Student: The target is RNA 2',3'-cyclic phosphodiesterase from Pseudomonas, with this sequence: MTNDRLRLFFALPCPEPVTEALSAWCTANFPSGRPLHPADLHVTLAFLGNQPVESLPALTTLAAALPLPAFELELARTERWSDLLVLVTRQAPPALLEFQAELSNRLQAAGIAHEQRPYRPHLTLVRRLDETAAPASAPHVSWQVSEWGLYQSIERQPRYQRLAHWPAVSGRNSFSPD

The starting minibinder is: QHILEFDVKNPEQFDRLLAYMKANNPKGYELIMGAYQKAEDGEPEEEDEDESPLAAVRRVVRRLAAQ

A model of the two together, with the target as the first chain:
């Protein structure tokens, strides 16, 4: 009997060399903007919004049964969304798109409310850009995706606290999820 | 195509709205994506700190339709 709710999402974290490269690029290119805290850089898989704390066992059980494939993720193009600067893929990896679609299907089948929109992998890099701010070039980062996690948004920085995580697995033909 | 006719709660219609906006009103597309992402990040506009991402999109679409 608790009113506790958590603001939750599933995401791919960035490895430390990637967060270091992106933070350095932001400092060099947008001294007046608001870059995200390096620990907050991520690629969202599914936004769940405010969920009752009692949902955590069902969410973690669902995620543990869903194998994330290993794949390379490249972020090499910027887009401006209002006053946000985001990094996007030049071509979304098919393995990522398929995984995200299956995650969304399983959430829906489990009756777990989540925001659904067409999935476009991206990473928010800078907030509160001036209208005249434009990057001279895009940063370019690439890494082998090796894990995903369940995160809670909190009202402190770093804002995104990891509650659970799961490793990527080898290809579907050679591995059964546990 | 009248942008208020899209039901953004339907993912296929939302996808069609986004494709339409990207092709026909790129600035409107940027505003929709920005509003969605700010609400998702927990940094929505001051008027409604608990506004959901889809509610933020609907608000922006209504403003764009009024122009």
């Amino acid at each position: 009997m608790t009113n506790d709710r958590l603001r939750l999402f599933f995401a791919l974290p960035c490895p430390e060399p990637v967060t270091e490269a992106l933070s350095a690029w932001c400092t060099a290119n947008f001294p007046s903007g608001r870059p995200l805290h390096p620990a907050d850089l991520h690629v969202t898989l599914a936004f769940l919004g405010n969920q009752p704390v009692e949902s955590l066992p069902a969410l973690t059980t669902l995620a543990a049964a869903l194998p994330l494939p290993a794949f390379e993720l490249e972020l090499a193009r910027t887009e401006r969304w209002s006053d946000l600067l985001v990094l996007v893929t030049r071509q979304a990896p098919p393995a990522l798109l398929e995984f995200q679609a299956e995650l969304s299907n399983r959430l829906q089948a489990a009756g777990i409310a989540h925001e659904q929109r067409p999935y476009r992998p991206h990473l928010t890099l800078v907030r509160r850009l001036d209208e005249t701010a434009a990057p001279a070039s895009a940063p370019h980062v690439s890494w082998q995706v090796s894990e995903w996690g369940l995160y809670q948004s909190i009202e402190r920085q770093p804002r995104y606290q990891r509650l659970a995580h799961w490793p990527a697995v080898s290809g579907r033909n050679s591995f059964s999820p546990d | 195509q009248h942008i208020l006719e899209f039901d953004v709660k339907n993912p296929e219609q939302f996808d069609r709205l986004l494709a339409y906006m990207k092709a026909n009103n790129p600035k409107g597309y940027e505003l929709i994506m920005g509003a969605y992402q700010k609400a998702e990040d927990g940094e929505p506009e001051e008027e409604d700190e608990d506004e959901s991402p889809l509610a933020a999109v609907r608000r922006v679409v209504r403003r764009l339709a009024a122009q």

Tutor: All effects on binding discussed here, like the structures behind them, are computed predictions rather than laboratory measurements.

Student: What does Lys38Thr + Ala39Tyr do in the binder's second helix?

Tutor: It is expected to reduce affinity, so the starting design remains the current lead. Lys38 forms a salt bridge with the target's Asp83 and rests on its Leu84, while the shorter threonine hardly reaches either. Tyr39 keeps a backbone hydrogen bond to target Arg7 and adds packing against Arg7 and Phe47. Elsewhere, binder Glu40 loses its bond to target Arg7, and binder Glu43 leaves target Arg127. These losses may outweigh the new packing.

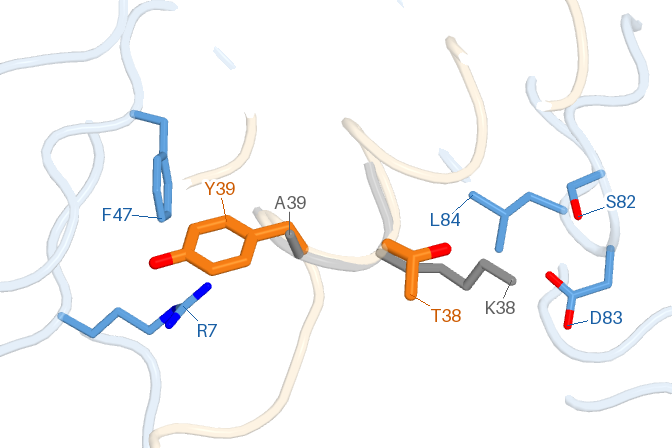
Lys38Thr + Ala39Tyr, with old side chains in gray, new ones in orange and target residues, including Arg7, Phe47, Asp83 and Leu84, in blue. Here and below, any dashes link polar atoms that lie close in one sampled model; the text goes by what most predictions agree on, which may be fewer bonds.

Student: And Glu30Gln, earlier in that helix?

Tutor: It scores about level with the current lead and is not kept. The side chain shifts from the target's Arg80 to its Trp81, while the backbone-to-backbone hydrogen bond with target Ser82 persists. That bond needs no particular side chain, which may be why the charge seems dispensable.

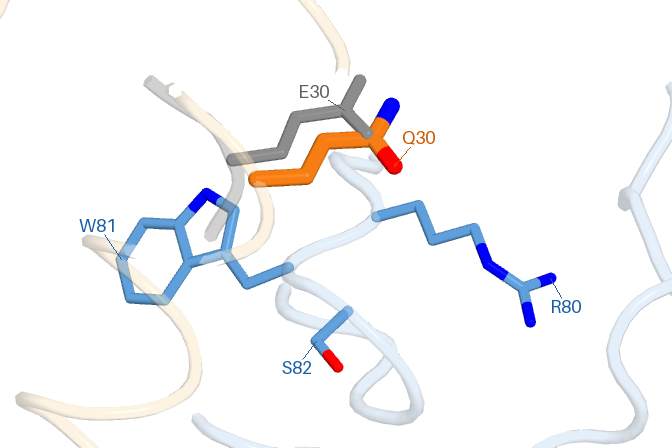
Glu30Gln beside the target's Arg80, Trp81 and Ser82.

Student: How does Asp15Ile + Leu54Glu fare?

Tutor: This mutant scores below the current lead. In the first helix, Ile15 lies against target Pro118 just as aspartate does. In the third, Leu54 packs against target Glu115, and replacing it with glutamate puts negative charges side by side. Repulsion is a plausible cause, although the pairing leaves each mutation's share unknown.

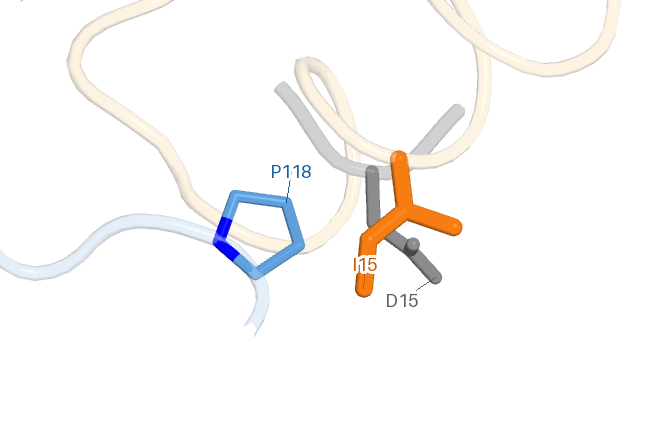
Asp15Ile next to the target's Pro118.

Student: What about Leu31Asn + Lys38Leu?

Tutor: By the score, it is inferior to the current lead. Position 31, in the second helix, only grazes target Ser82 with either side chain. Leu38 preserves the packing against target Leu84 but has no charge to pair with the neighboring Asp83. Both mutants that replace Lys38 lose ground, suggesting that its salt bridge is useful.

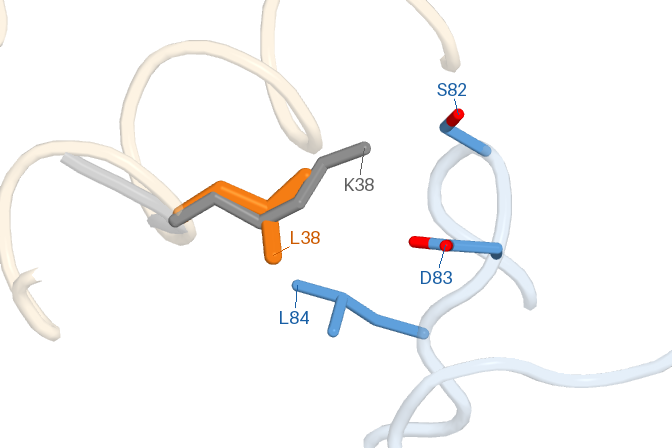
Lys38Leu with target residues Ser82, Asp83 and Leu84.

Student: What happens with Glu43Gly + Pro53His?

Tutor: The pair is expected to reduce affinity sharply. Glu43, in the loop after the second helix, lies along target Arg127 and forms a salt bridge with it; glycine gives that up and merely brushes target Arg159. His53, in the third helix, touches the target's Phe47 and Glu115 as proline does, but binder Leu54 slips off Glu115. Binder Lys22 also ends up near the like-charged target Arg77. Adding glycine and removing proline could loosen the chain as well.

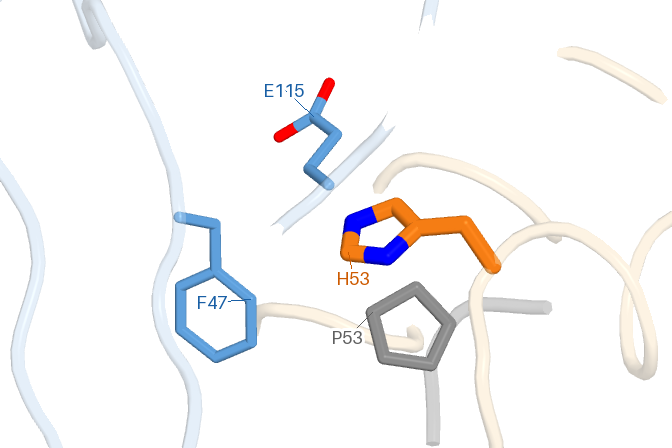
Pro53His alongside the target's Phe47 and Glu115.

Student: How does Gln37Asn compare?

Tutor: It scores far below the current lead. From the second helix, Gln37 nestles against the target's Trp81, Leu84 and His122 and hydrogen-bonds to that histidine. Asparagine, a carbon shorter, keeps the bond and adds another to target Thr124, but stops packing against His122. Binder Asp41 also rearranges its backbone bonds and loses its salt bridge to target Arg127. Extra hydrogen bonding apparently cannot make up for the altered fit.

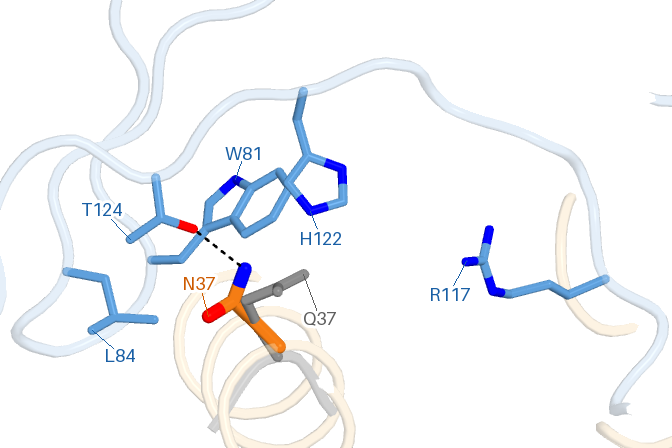
Gln37Asn among the target's Trp81, Leu84, His122 and Thr124.

Student: What is predicted for Glu40Lys + Glu43Asn?

Tutor: A large drop in affinity is expected. Lys40, near the end of the second helix, retains the backbone bond to target Arg7 and the contact with target Phe47. Asn43 loses the salt bridge and only skims the target's Arg127, Arg128 and Arg159, though binder Gly42 and Pro44 gain contacts with Arg159. Making the binder more positive probably suits this arginine-rich surface poorly.

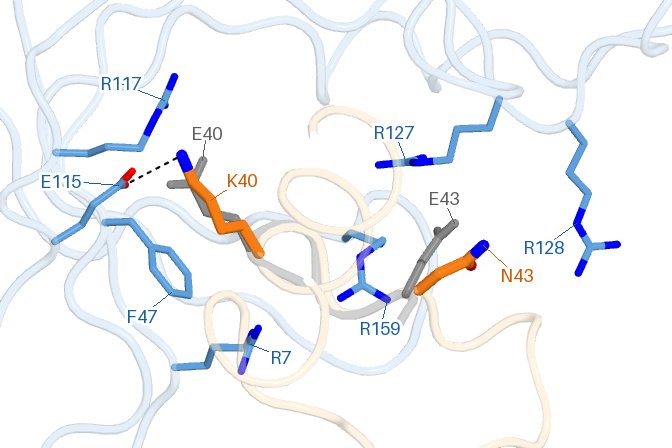
Glu40Lys + Glu43Asn with target residues including Arg7, Phe47, Arg127 and Arg159.

Student: And Leu18Phe + Gln37His?

Tutor: That mutant is far inferior by the score. In the first helix, Leu18 scarcely touches target Pro118, whereas Phe18 leans on target Arg120. His37 stays against the target's Trp81 and His122, but leaves Leu84 and moves its hydrogen bond from His122 to Arg117. Binder Asp41 again loses its salt bridge. A rigid ring may fit badly at position 37, though Phe18 could contribute.

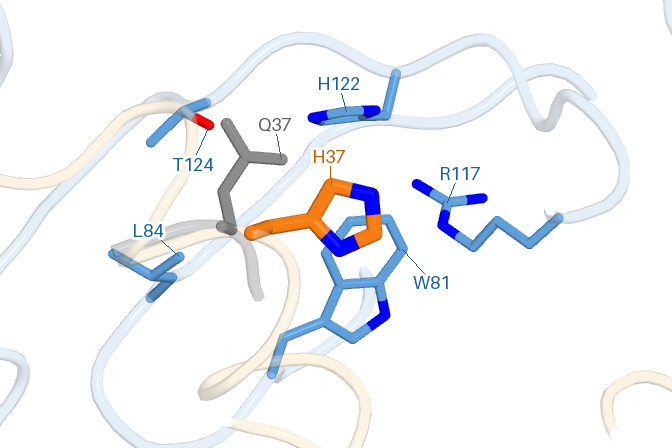
Gln37His amid the target's Trp81, Leu84, Arg117 and His122.

Student: What does Gln37Val give?

Tutor: Predicted affinity is essentially unchanged, and the current lead keeps glutamine. Valine's side chain cannot hydrogen-bond, yet it touches the target's Trp81, Leu84 and His122 together, which neither asparagine nor histidine manages. This suggests that covering the whole patch matters more than the hydrogen bond.

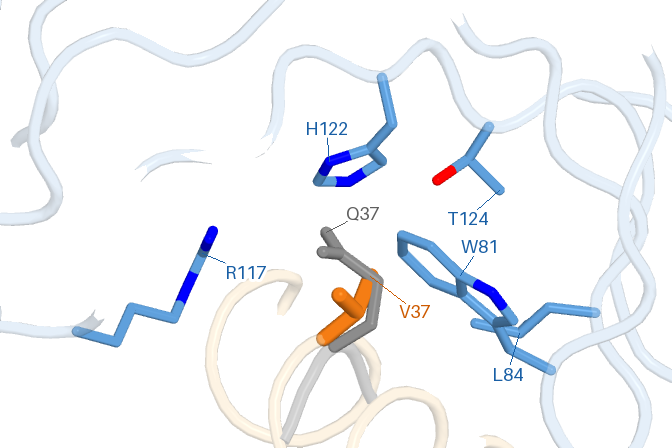
Gln37Val shown with the target's Trp81, Leu84 and His122.

Student: Where does Tyr29Met + Glu40Thr land?

Tutor: It scores far below the current lead. Tyr29, in the second helix, lightly touches the target's Glu79, Trp81 and Arg120, while methionine finds no lasting contact. Thr40 still meets target Phe47 but loses the backbone bond to target Arg7. Threonine removes a negative charge and its branching can disturb a helix, so it may be responsible, but the mutations cannot be separated here.

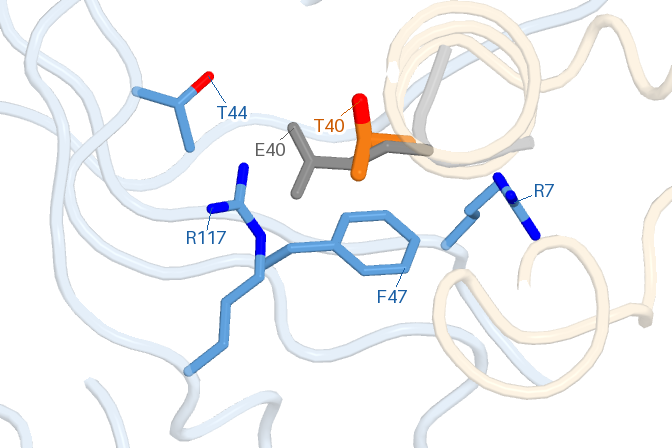
Glu40Thr near the target's Arg7, Thr44, Phe47 and Arg117.

Student: What about Phe14Ser, in the first helix?

Tutor: It is expected to reduce affinity greatly. Phe14 lays its ring against the target's Arg117 and Pro118. With serine, the binder has no reliably predicted placement, so there are no new contacts to interpret. Since this mutation stands alone, the ring looks like an anchor that a small polar group cannot replace.

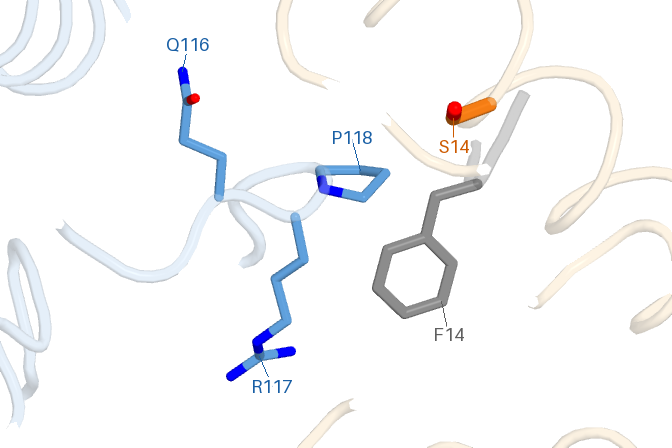
Phe14Ser, overlaid on the earlier design's pose, with the target's Gln116, Arg117 and Pro118.

Student: How does Leu31Pro do?

Tutor: It is inferior to the current lead by the score. Both residues make only glancing contact with target Ser82, so the contacts do not explain the result. Proline lacks the backbone hydrogen that a helix relies on, and may strain the second helix.

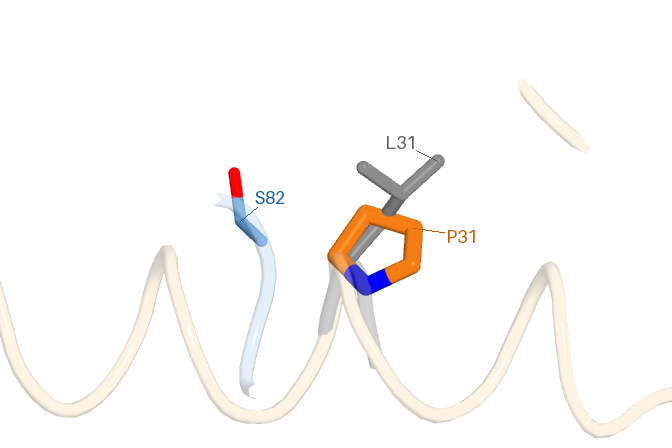
Leu31Pro beside the target's Ser82.

Student: And Tyr36Leu, further along that helix?

Tutor: It is expected to enhance affinity, and this mutant becomes the current lead. Leucine packs against target Arg117, as tyrosine does. Around it, binder Pro11 and Glu40 now reach that arginine too, and binder Glu45 gains a salt bridge to target Arg128, while binder Pro53 leaves target Glu115. The smaller side chain may let its neighbors close around Arg117.

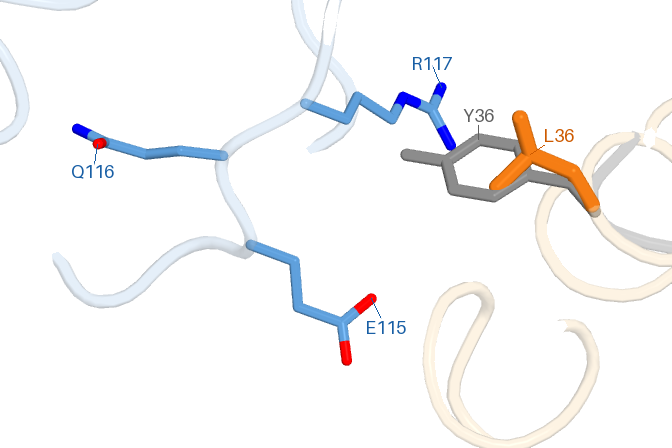
Tyr36Leu with the target's Glu115, Gln116 and Arg117.

Student: What comes of Leu18Val + Leu36Ser?

Tutor: It scores below the current lead, so both leucines stay. Leu18 now rests against target Arg120, and valine does likewise. Ser36 exchanges packing against target Arg117 for a hydrogen bond, and binder Pro11 and Phe14 lose touch with that arginine, although binder Pro53 gains it. Serine may be too small to support this cluster, but valine could share the blame.

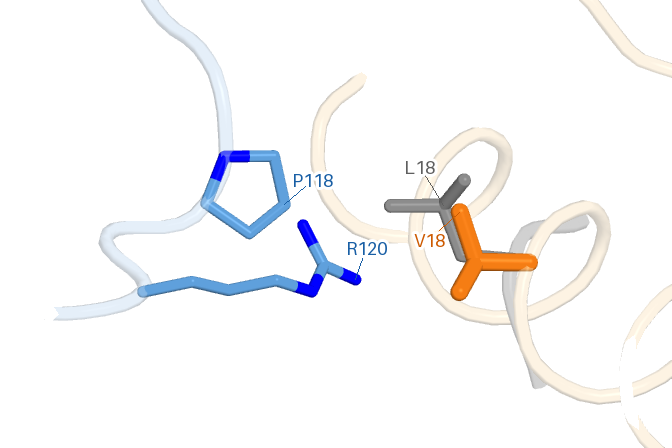
Leu18Val near target residues Pro118 and Arg120.

Student: How about Leu36Gln + Glu43Trp?

Tutor: The pair is superior by the score and is carried forward as the current lead. Gln36 keeps leucine's packing against target Arg117 and adds a hydrogen bond to it. Trp43 surrenders glutamate's salt bridges to the target's Arg34 and Arg127, but spreads across its Arg127, Gln157 and Arg159. Binder Glu45 takes up a salt bridge with Arg127 as binder Asp41 loses its own. Aromatic rings stack well against arginine, so tryptophan may offer what glycine and asparagine cannot, though neither mutation can be credited alone.

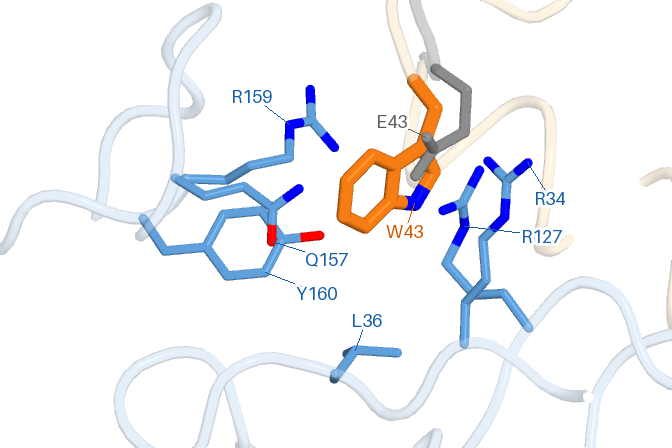
Glu43Trp with target residues including Arg34, Arg127, Gln157 and Arg159.

Student: What is the result for Leu18Val + Pro53Phe?

Tutor: Affinity is expected to fall steeply from that of the current lead. Here Val18 hardly reaches target Arg120, which leucine packs against. Pro53 sits against the target's Phe47 and Arg117, whereas phenylalanine keeps only Arg117. Binder Phe14 also loses target Pro118, and hydrogen bonds from binder Tyr29 and Ser52 disappear. A bulky ring at position 53 may disturb the fit, consistent with the histidine mutant, though both come with another mutation.

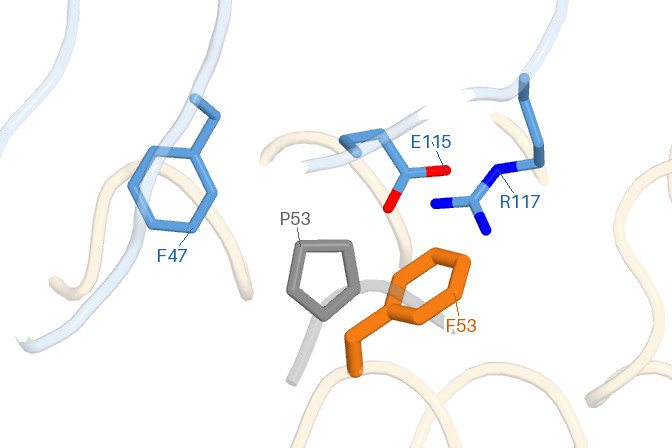
Pro53Phe next to the target's Phe47, Glu115 and Arg117.

Student: And Gln37Glu + Leu54Tyr?

Tutor: This mutant scores below the current lead and is set aside. Glu37 keeps glutamine's contacts and adds a hydrogen bond to target Thr124. Tyr54 holds on to target Glu115 and bonds to the backbone of target Gln116, but loses leucine's packing against target Arg117. Binder Gln36 and Tyr29 lose their hydrogen bonds to the target's Arg117 and Arg120, respectively. The cost might come from unsettling Arg117 or from placing a charge against a largely nonpolar patch.

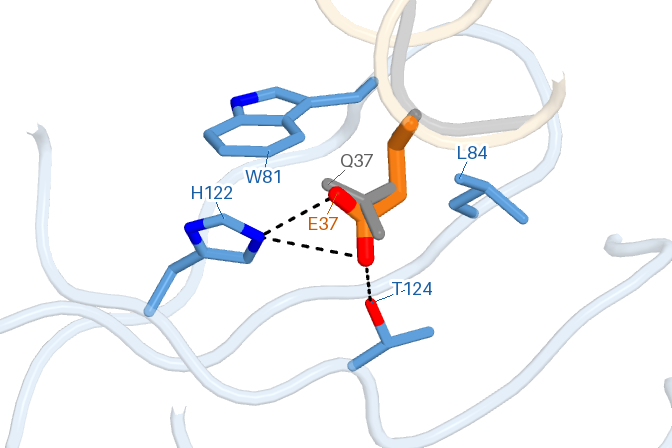
Gln37Glu among target residues Trp81, Leu84, His122 and Thr124.

Student: Which design is best overall?

Tutor: The one carrying Tyr36Gln + Glu43Trp relative to the start, with position 36 reached by way of leucine. It scores far above the starting design, and its interface is predicted with confidence. Its sequence is: QHILEFDVKNPEQFDRLLAYMKANNPKGYELIMGAQQKAEDGWPEEEDEDESPLAAVRRVVRRLAAQ

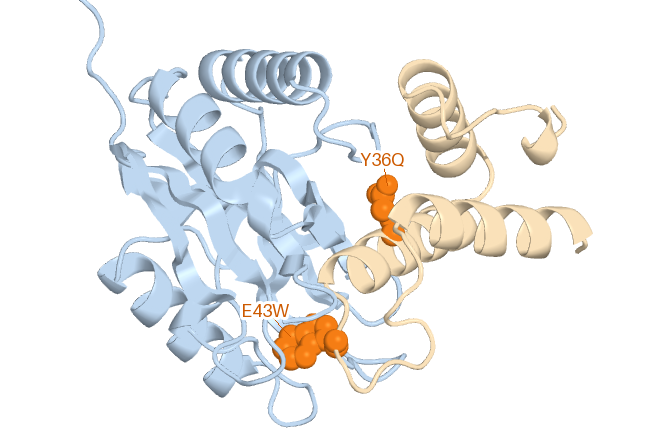
The whole final complex, with the target in pale blue, the binder in pale orange and the side chains changed by Tyr36Gln + Glu43Trp as orange spheres.

Student: So what does this target want from a binder?

Tutor: The predictions favor close packing around the target's Arg117. On the binder, that means the aromatic Phe14, a medium-sized side chain such as glutamine or leucine at position 36, and probably Pro53 and Leu54. Binder position 37 does best when it covers the target's Trp81, Leu84 and His122 with an uncharged side chain, either glutamine or valine.

They also favor an acidic stretch facing the target's arginines. In the final design, binder Glu40, Glu45 and Glu46 supply salt bridges, while Trp43 lies against the target's Arg127 and Arg159. Binder Lys38 offers a positive partner for target Asp83, and the binder's backbone bonds to the target's Arg7, Ser82, Glu115 and Arg159.

The clearest things to avoid in the binder are serine at 14, asparagine at 37 and proline at 31, each unfavorable on its own. Paired mutations argue more tentatively against lysine or threonine at 40, small residues at 36 or 43, aromatic rings at 53, a negative charge at 54 and the loss of Lys38. Across these predictions, a new hydrogen bond is a poor trade when existing packing is lost with it.